# Tuning a minibinder against an NlpC family hydrolase

A tyrosine stands on a helix of the target, offering a broad ring for packing and a hydroxyl for hydrogen bonding. It belongs to a cell wall-associated NlpC family hydrolase from Nonomuraea, and our 65-residue minibinder starts out gathered around it. All structures and binding outcomes here are computed, not measured.

Target sequence: MPLRQLTMPRIVVLAYEYQGIPYSWGGGHKERPGPSTGTCQGYSGKIKPCPARRTRGLDCSGLTRLVYARAHGYDVLGPGNTDDHLRRMRKVTDPRPGDLVFFGKRRTHHVGIYLGDGKMMNAPETGAVVRVDDIAGRKHLRGYYRL

Starting binder: MSEEEEKLLKEFPKFADEAYKKAGKSSGFIEVDGRKYPSFDPKEFEKKLSEKPELREFYRRVREQ

Predicted starting complex, target first:
Amino acid sequence: MPLRQLTMPRIVVLAYEYQGIPYSWGGGHKERPGPSTGTCQGYSGKIKPCPARRTRGLDCSGLTRLVYARAHGYDVLGPGNTDDHLRRMRKVTDPRPGDLVFFGKRRTHHVGIYLGDGKMMNAPETGAVVRVDDIAGRKHLRGYYRL
Amino acid sequence: MSEEEEKLLKEFPKFADEAYKKAGKSSGFIEVDGRKYPSFDPKEFEKKLSEKPELREFYRRVREQ
Repeated sequence: MPLRQLTMPRIVVLAYEYQGIPYSWGGGHKERPGPSTGTCQGYSGKIKPCPARRTRGLDCSGLTRLVYARAHGYDVLGPGNTDDHLRRMRKVTDPRPGDLVFFGKRRTHHVGIYLGDGKMMNAPETGAVVRVDDIAGRKHLRGYYRL
Repeated sequence: MSEEEEKLLKEFPKFADEAYKKAGKSSGFIEVDGRKYPSFDPKEFEKKLSEKPELREFYRRVREQ
């Protein structure tokens, strides 16, 4: 294992490489990380009929799982939703590029990769692609987290 | 991580965001797991990156890990 591997820089670089991958509800949660068809269970989006089963892509935590797996060299976050991933991380008060940013009051409902300067890389919703968004444009900021 | 590497980590997102926006519409593709997705042209990104030797070296080192 390289002692000088820069995992956080790898997370940021990889996040930018994945811009353009479509969102898919439930995408990226198969046995291995990576874009996949999704599911329509629990889908409440405005696009109908639900396109997820025919869209190879990522949902919000599918993106973060993929990026973290590629940066760490193993599937460190694993399968699961945003709450499952949050439980494996610790909250930080001085966020750095590569940290995860979570949203949700009671349960989390969204996650992105912090890029600095109030921005994140995220898979935002059905019909969109992985893109850079302002963190302030989304409600219920929960905080920034690091493994 | 050194002070210089930390500075470059903070600088890279600003550069990358500007470079991807200036490349404009999806005129290229990225390839993930053998599938192509419409995206910004990686050659245009690398062309812009060549204009900033310290960031180019940072990017290359990070990518080669």

That tyrosine is the target's Tyr16. The binder's first and third helices lie against the helix carrying it, while two binder strands reach toward the target's Ile21, Pro35 and Arg56. Each candidate mutates the current lead, initially the starting binder, and is compared with it.

## Glu5Lys, Tyr20Gln and Tyr37Phe

Is this candidate expected to keep, gain or lose binding? It is likely to lose some, so the lead stays.

In the first helix, position 5 only grazes the target either way, and Gln20 still packs on target Tyr16 while adding a hydrogen bond to Gln19. On the second strand, Phe37 keeps the tyrosine's contacts and adds target Arg56. Binder Ile30 slips off target Ile21, but the contacts offer no clear culprit.

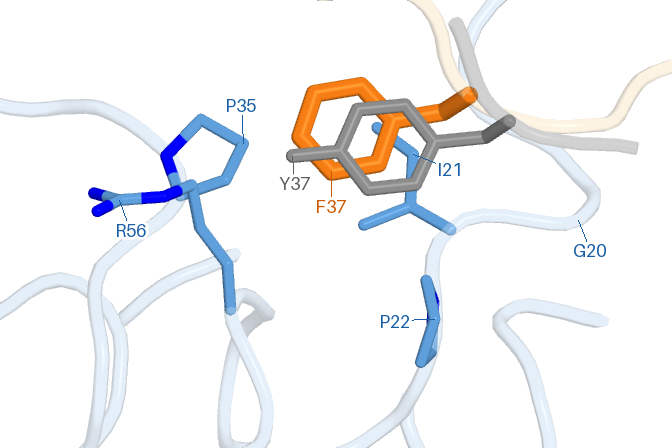
Tyr37Phe beside target Ile21, Pro22, Pro35 and Arg56, with the old side chain gray, the new one orange and target residues blue. Here and below, any dashes link polar atoms that lie close in one sampled model; a bond that most other predictions lack is treated as absent in the text.

## Glu6Met, Leu9Phe and Phe58Leu

Consider these helix mutations: do they raise, lower or preserve binding? They are predicted to lower it, and are dropped.

Uncharged Met6 gives up the salt bridge to target Arg96. Phe9 gains target Val13 but leaves Met8 and Pro97, and the smaller Leu58 no longer rests on target Pro9. Any of these losses could contribute.

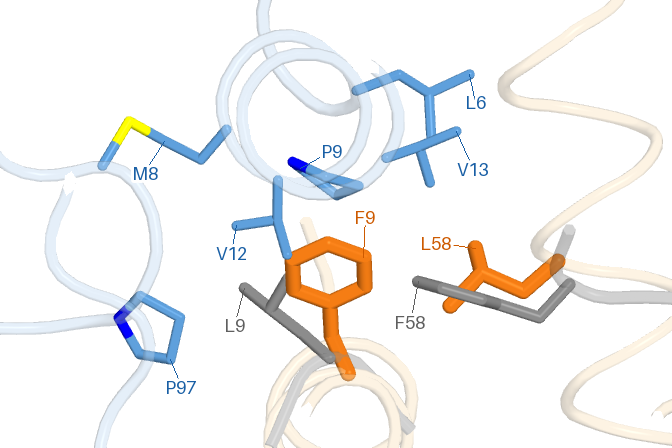
Leu9Phe and Phe58Leu near target Met8, Pro9, Val12, Val13 and Pro97.

## Tyr20Arg

If we introduce Tyr20Arg, should the binder improve? No, expect a decline, which leaves the lead unchanged.

The tyrosine packs on target Tyr16, whereas arginine turns to Gln19 and hydrogen-bonds there. Binder Lys14 also loses its salt bridge to target Asp117. A flexible, charged side chain seems a poor fit beside the target's ring.

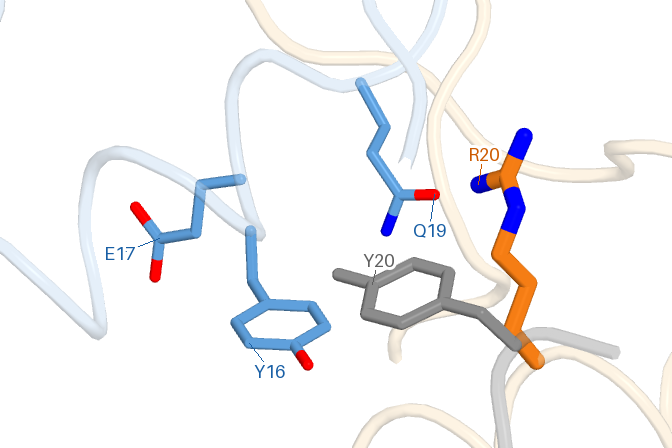
Tyr20Arg with target Tyr16, Glu17 and Gln19.

## Arg35Tyr

Does Arg35Tyr make the association less stable? No, it is predicted to become more stable, and this candidate becomes the current lead.

On the second strand, binder Arg35 presses against target Arg56, putting like charges together. Tyrosine keeps the packing without the charge. Relief of that repulsion probably explains the gain, which comes even though binder Gln65 leaves target Arg10.

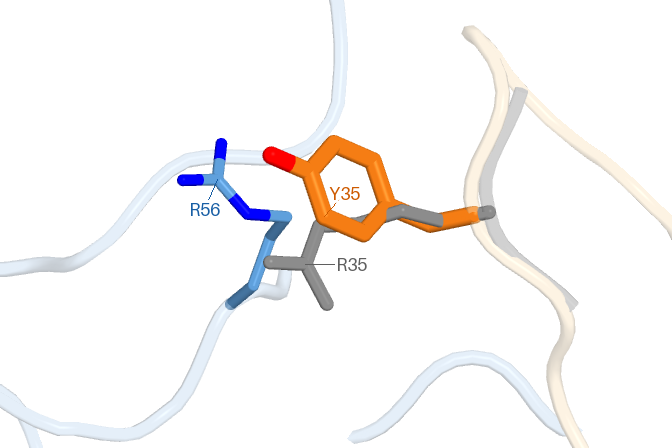
Arg35Tyr next to target Arg56.

## Phe12Gln, Asp17Glu and Arg63Glu

Should this trio keep, gain or lose binding? A large loss is predicted, and it is discarded.

The variant has no reliable placement, so only the old contacts can guide us. Binder Phe12 covers target Val12, Val13 and Tyr16, binder Asp17 hydrogen-bonds to that tyrosine, and Arg63 pairs with target Glu17. Making the first polar and reversing the last one's charge are both plausible causes.

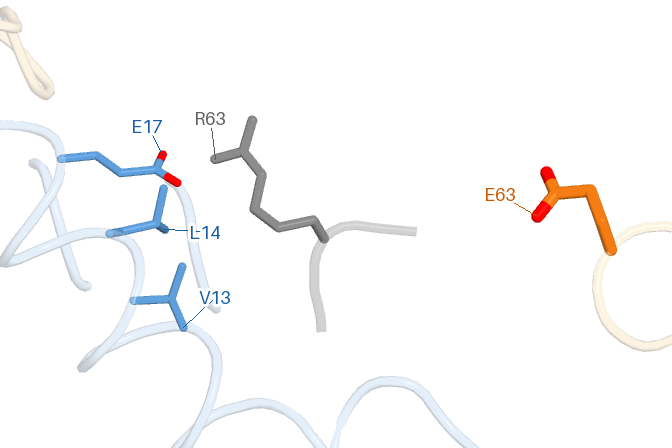
Arg63Glu, laid onto the earlier design's pose, near target Val13, Leu14 and Glu17.

## Pro13Val, Tyr35Ser and Tyr37Arg

Do these mutations raise, lower or preserve binding? The prediction is lower binding, so the lead holds.

Valine at binder position 13 loses proline's packing on target Leu115 and the backbone hydrogen bond to Tyr16. Ser35 and Arg37 find hydrogen bonds to the target backbone, but Arg37 leaves target Pro22 and Pro35, and binder Ser39 releases target Gln19. The new contacts apparently fail to repay the old.

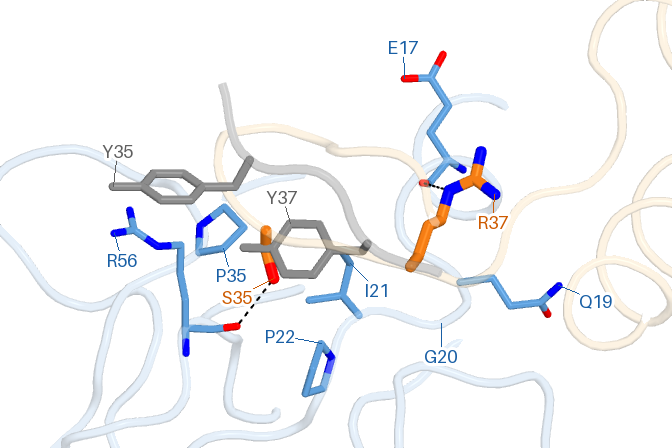
Tyr37Arg and Tyr35Ser among target Glu17, Ile21, Pro22, Pro35 and Arg56.

## Ser39Ala, Phe40Met and Tyr59Phe

Should we expect an improvement from these three? No, a steep decline is predicted, and none is kept.

No dependable pose emerges. In the lead, Ser39 hydrogen-bonds to the backbone of target Gln19, while Phe40 packs on target Glu17 and Tyr59 hydrogen-bonds to it. Removing both hydroxyls and a ring may leave this polar patch poorly matched.

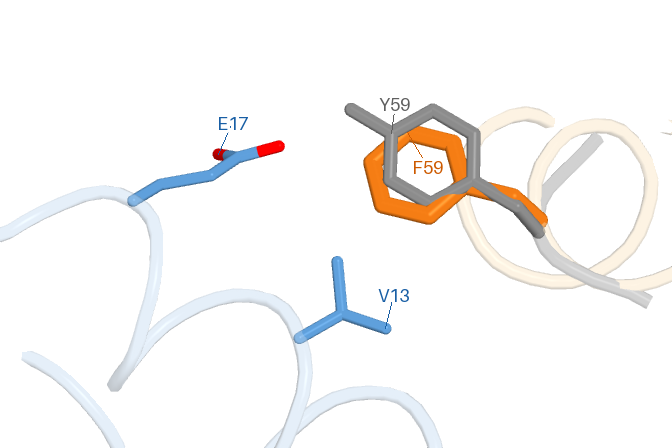
Tyr59Phe beside target Val13 and Glu17.

## Phe12Trp, Tyr20Val and Tyr37Met

Does this set destabilize the complex? Yes, it is predicted to be far less stable, and the lead remains.

Trp12 loses target Val12, Val20 loses Tyr16, and Met37 trades Pro22 for Arg56. Binder Glu6 also parts from target Arg96, and binder Arg63 nears the like-charged target Arg70. All the replacements are hydrophobic, suggesting that shape matters as well.

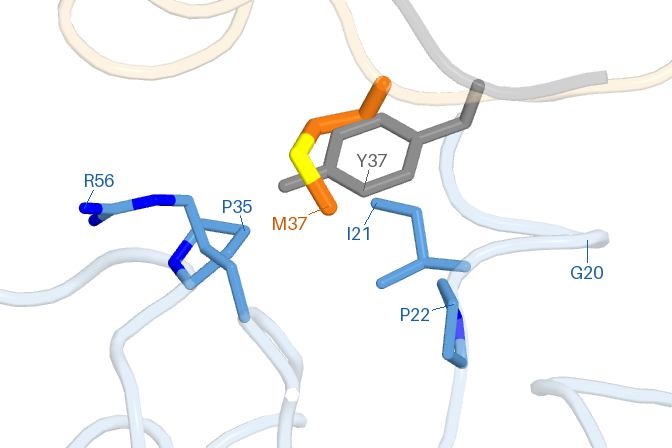
Tyr37Met with target Ile21, Pro22, Pro35 and Arg56.

## Glu6Asp, Tyr20Phe and Lys25Leu

Is binding likely to be kept, gained or lost here? A gain is predicted, and all three enter the lead.

Asp6 preserves the salt bridge to target Arg96, and Phe20 preserves packing on Tyr16 and Gln19. Leu25, in a loop, settles on target Gln19 where lysine made no lasting contact. Binder Lys10 and Gln65 also pick up target Pro97 and Leu6, respectively. Extra packing may be the benefit, though no single mutation can claim it.

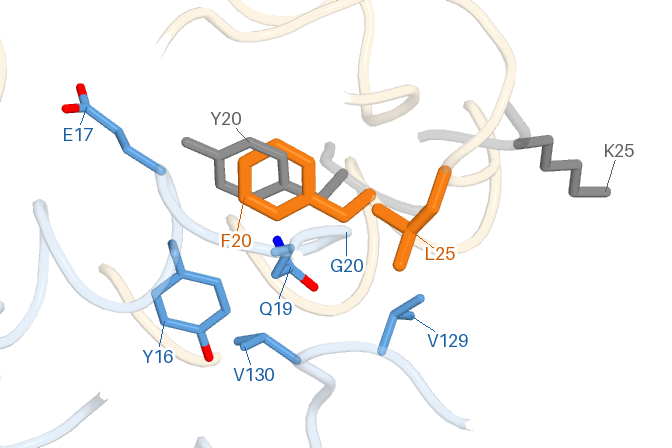
Tyr20Phe and Lys25Leu near target Tyr16, Gln19 and Val130.

## Ile30Trp

Consider Ile30Trp: does binding rise, fall or hold? It falls sharply in the prediction, so isoleucine stays.

From the first strand, Ile30 nestles against target Tyr18 and Ile21. Tryptophan loses both and lies against target Glu17 instead. This nonpolar spot probably cannot accommodate so large a ring system.

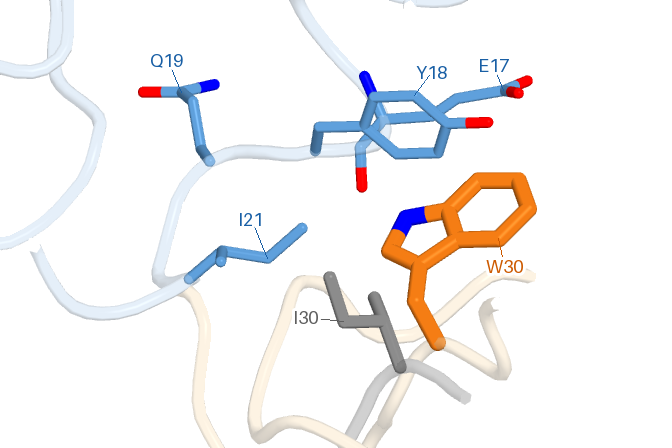
Ile30Trp among target Glu17, Tyr18, Gln19 and Ile21.

## Tyr35Phe, Tyr37Phe and Ser39Ala

Would removing these second-strand hydroxyls improve the binder? No, expect a large decline; the lead is unchanged.

Both rings still pack, but positions 37 and 39 lose their hydrogen bonds to the backbones of target Arg56 and Gln19. Binder Phe12 also leaves target Tyr16, and Ile30 leaves target Ile21. The hydroxyls may help hold the whole binder in register.

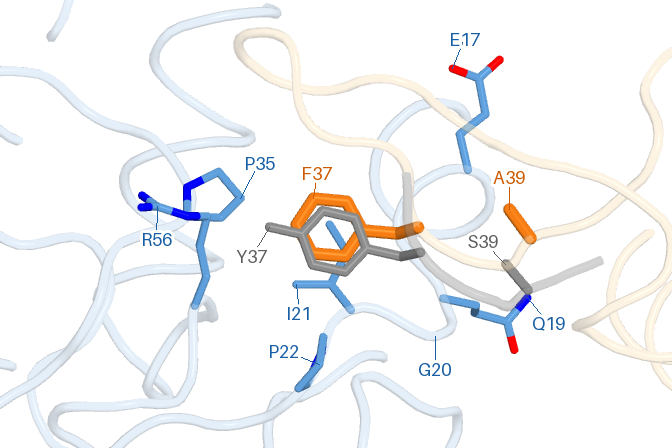
Tyr37Phe and Ser39Ala near target Gln19, Ile21, Pro22 and Arg56.

## Phe12Lys, Phe58Trp and Arg63Glu

Do these changes make the association less stable? Yes, much less in the model, and they are set aside.

The variant cannot be placed with confidence. Lys12 brings charge to a position that covered the target's helix valines, Trp58 enlarges the ring that sat on target Pro9, and Glu63 would face the like-charged target Glu17. The earlier candidate altering both 12 and 63 fared similarly, but neither separates their effects.

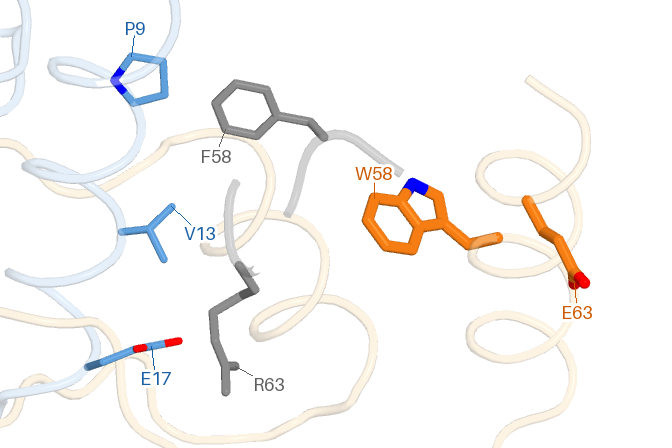
Phe58Trp and Arg63Glu, laid onto the earlier design's pose, by target Pro9, Val13 and Glu17.

## Phe20Leu and Arg63Lys

Is this pair expected to keep, gain or lose binding? It is likely to gain, and becomes the current lead.

Lys63, in the third helix, maintains arginine's packing and salt bridge with target Glu17. Leu20 only brushes target Tyr16 and Gln19, where phenylalanine packed. These contacts do not explain the gain, though they suggest a ring at 20 is optional.

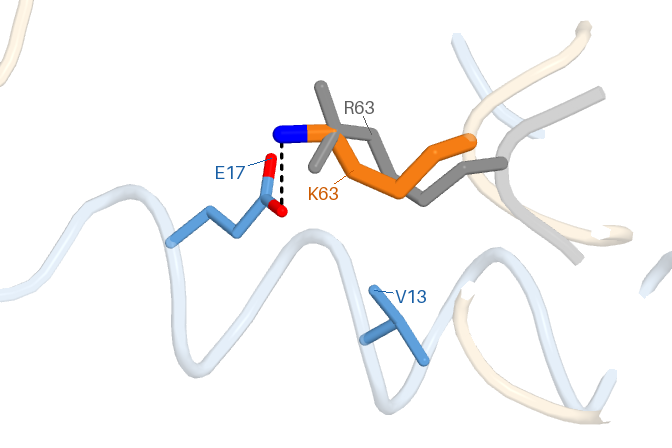
Arg63Lys beside target Val13 and Glu17.

## Leu20Phe, Ala23Met and Gln65Asn

Do these raise, lower or preserve binding? They are predicted to raise it, and all are carried forward.

Phe20 restores packing on target Tyr16 and Gln19. Position 23 has no persistent target contact before or after, and the binder's last residue shifts from target Arg10 to Leu6. The restored ring may help, but its share is unknown.

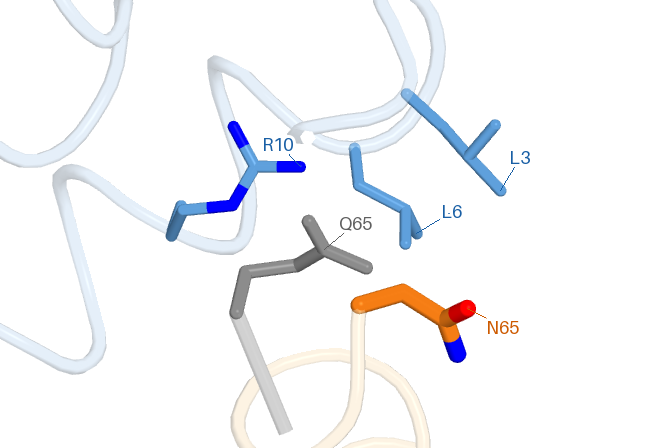
Gln65Asn near target Leu3, Leu6 and Arg10.

## Pro38Leu, Phe40Tyr and Arg61Thr

If we introduce these, should the binder improve? No, a severe decline is predicted, so the lead stands.

There is no trustworthy pose to inspect. In the lead, Pro38 and Arg61 hardly meet the target, while Phe40 packs on target Glu17. Losing the proline could disturb the strand, or the added hydroxyl could crowd its surroundings, but both are guesses.

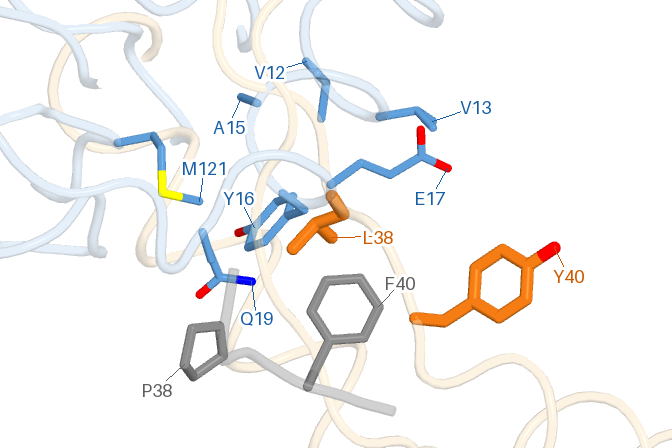
Phe40Tyr and Pro38Leu, laid onto the earlier design's pose, near target Tyr16, Glu17 and Gln19.

## Asp6Asn, Val32Arg and Phe58Leu

Does this candidate loosen the association? Yes, a large loss of stability is predicted, and it is dropped.

Neutral Asn6 forfeits the salt bridge to target Arg96, and Leu58 again loses target Pro9. Arg32 abandons valine's packing on target Ile21 and Pro35, hydrogen-bonding to the Glu17 backbone instead. Binder Leu9, Lys10 and Pro13 lose contacts too, so the damage looks widespread.

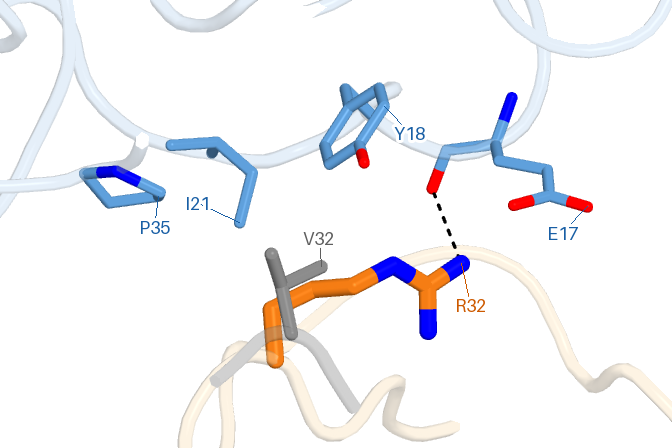
Val32Arg among target Glu17, Tyr18, Ile21 and Pro35.

## What this target wants

The best design carries Glu6Asp, Tyr20Phe, Ala23Met, Lys25Leu, Arg35Tyr, Arg63Lys and Gln65Asn. It is predicted to bind far better than the start, with a confidently modelled interface.

Final binder: MSEEEDKLLKEFPKFADEAFKKMGLSSGFIEVDGYKYPSFDPKEFEKKLSEKPELREFYRRVKEN

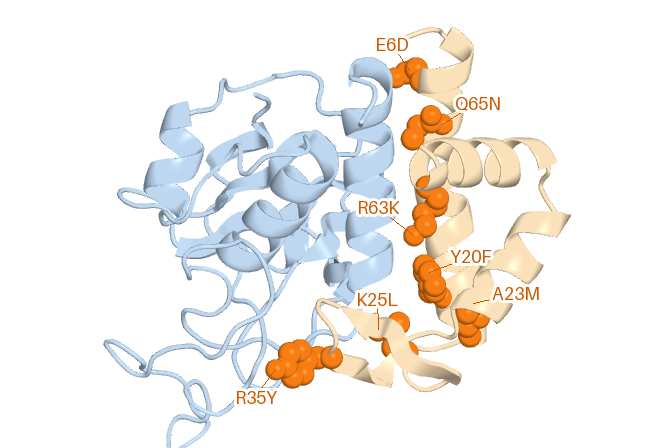
The final complex, with the target pale blue, the binder pale orange and side chains that differ from the start as orange spheres.

The predictions favor nonpolar cover for the target's helix from Pro9 to Tyr16, supplied by binder Leu9, Phe12, Pro13, Phe58 and Val62, with phenylalanine or leucine at 20. Compact hydrophobic residues at binder 30 and 32 suit target Tyr18 and Ile21, and a neutral tyrosine at 35 suits target Arg56.

Around that packing, they favor an acid at binder 6 for target Arg96, a base at 63 for target Glu17, and hydroxyls at 37, 39 and 59. These preferences are less certain, since those positions only changed alongside others.

The clearest things to avoid, each isolated by a single mutation, are tryptophan at binder 30, arginine at 20 and an arginine at 35 facing the target's own.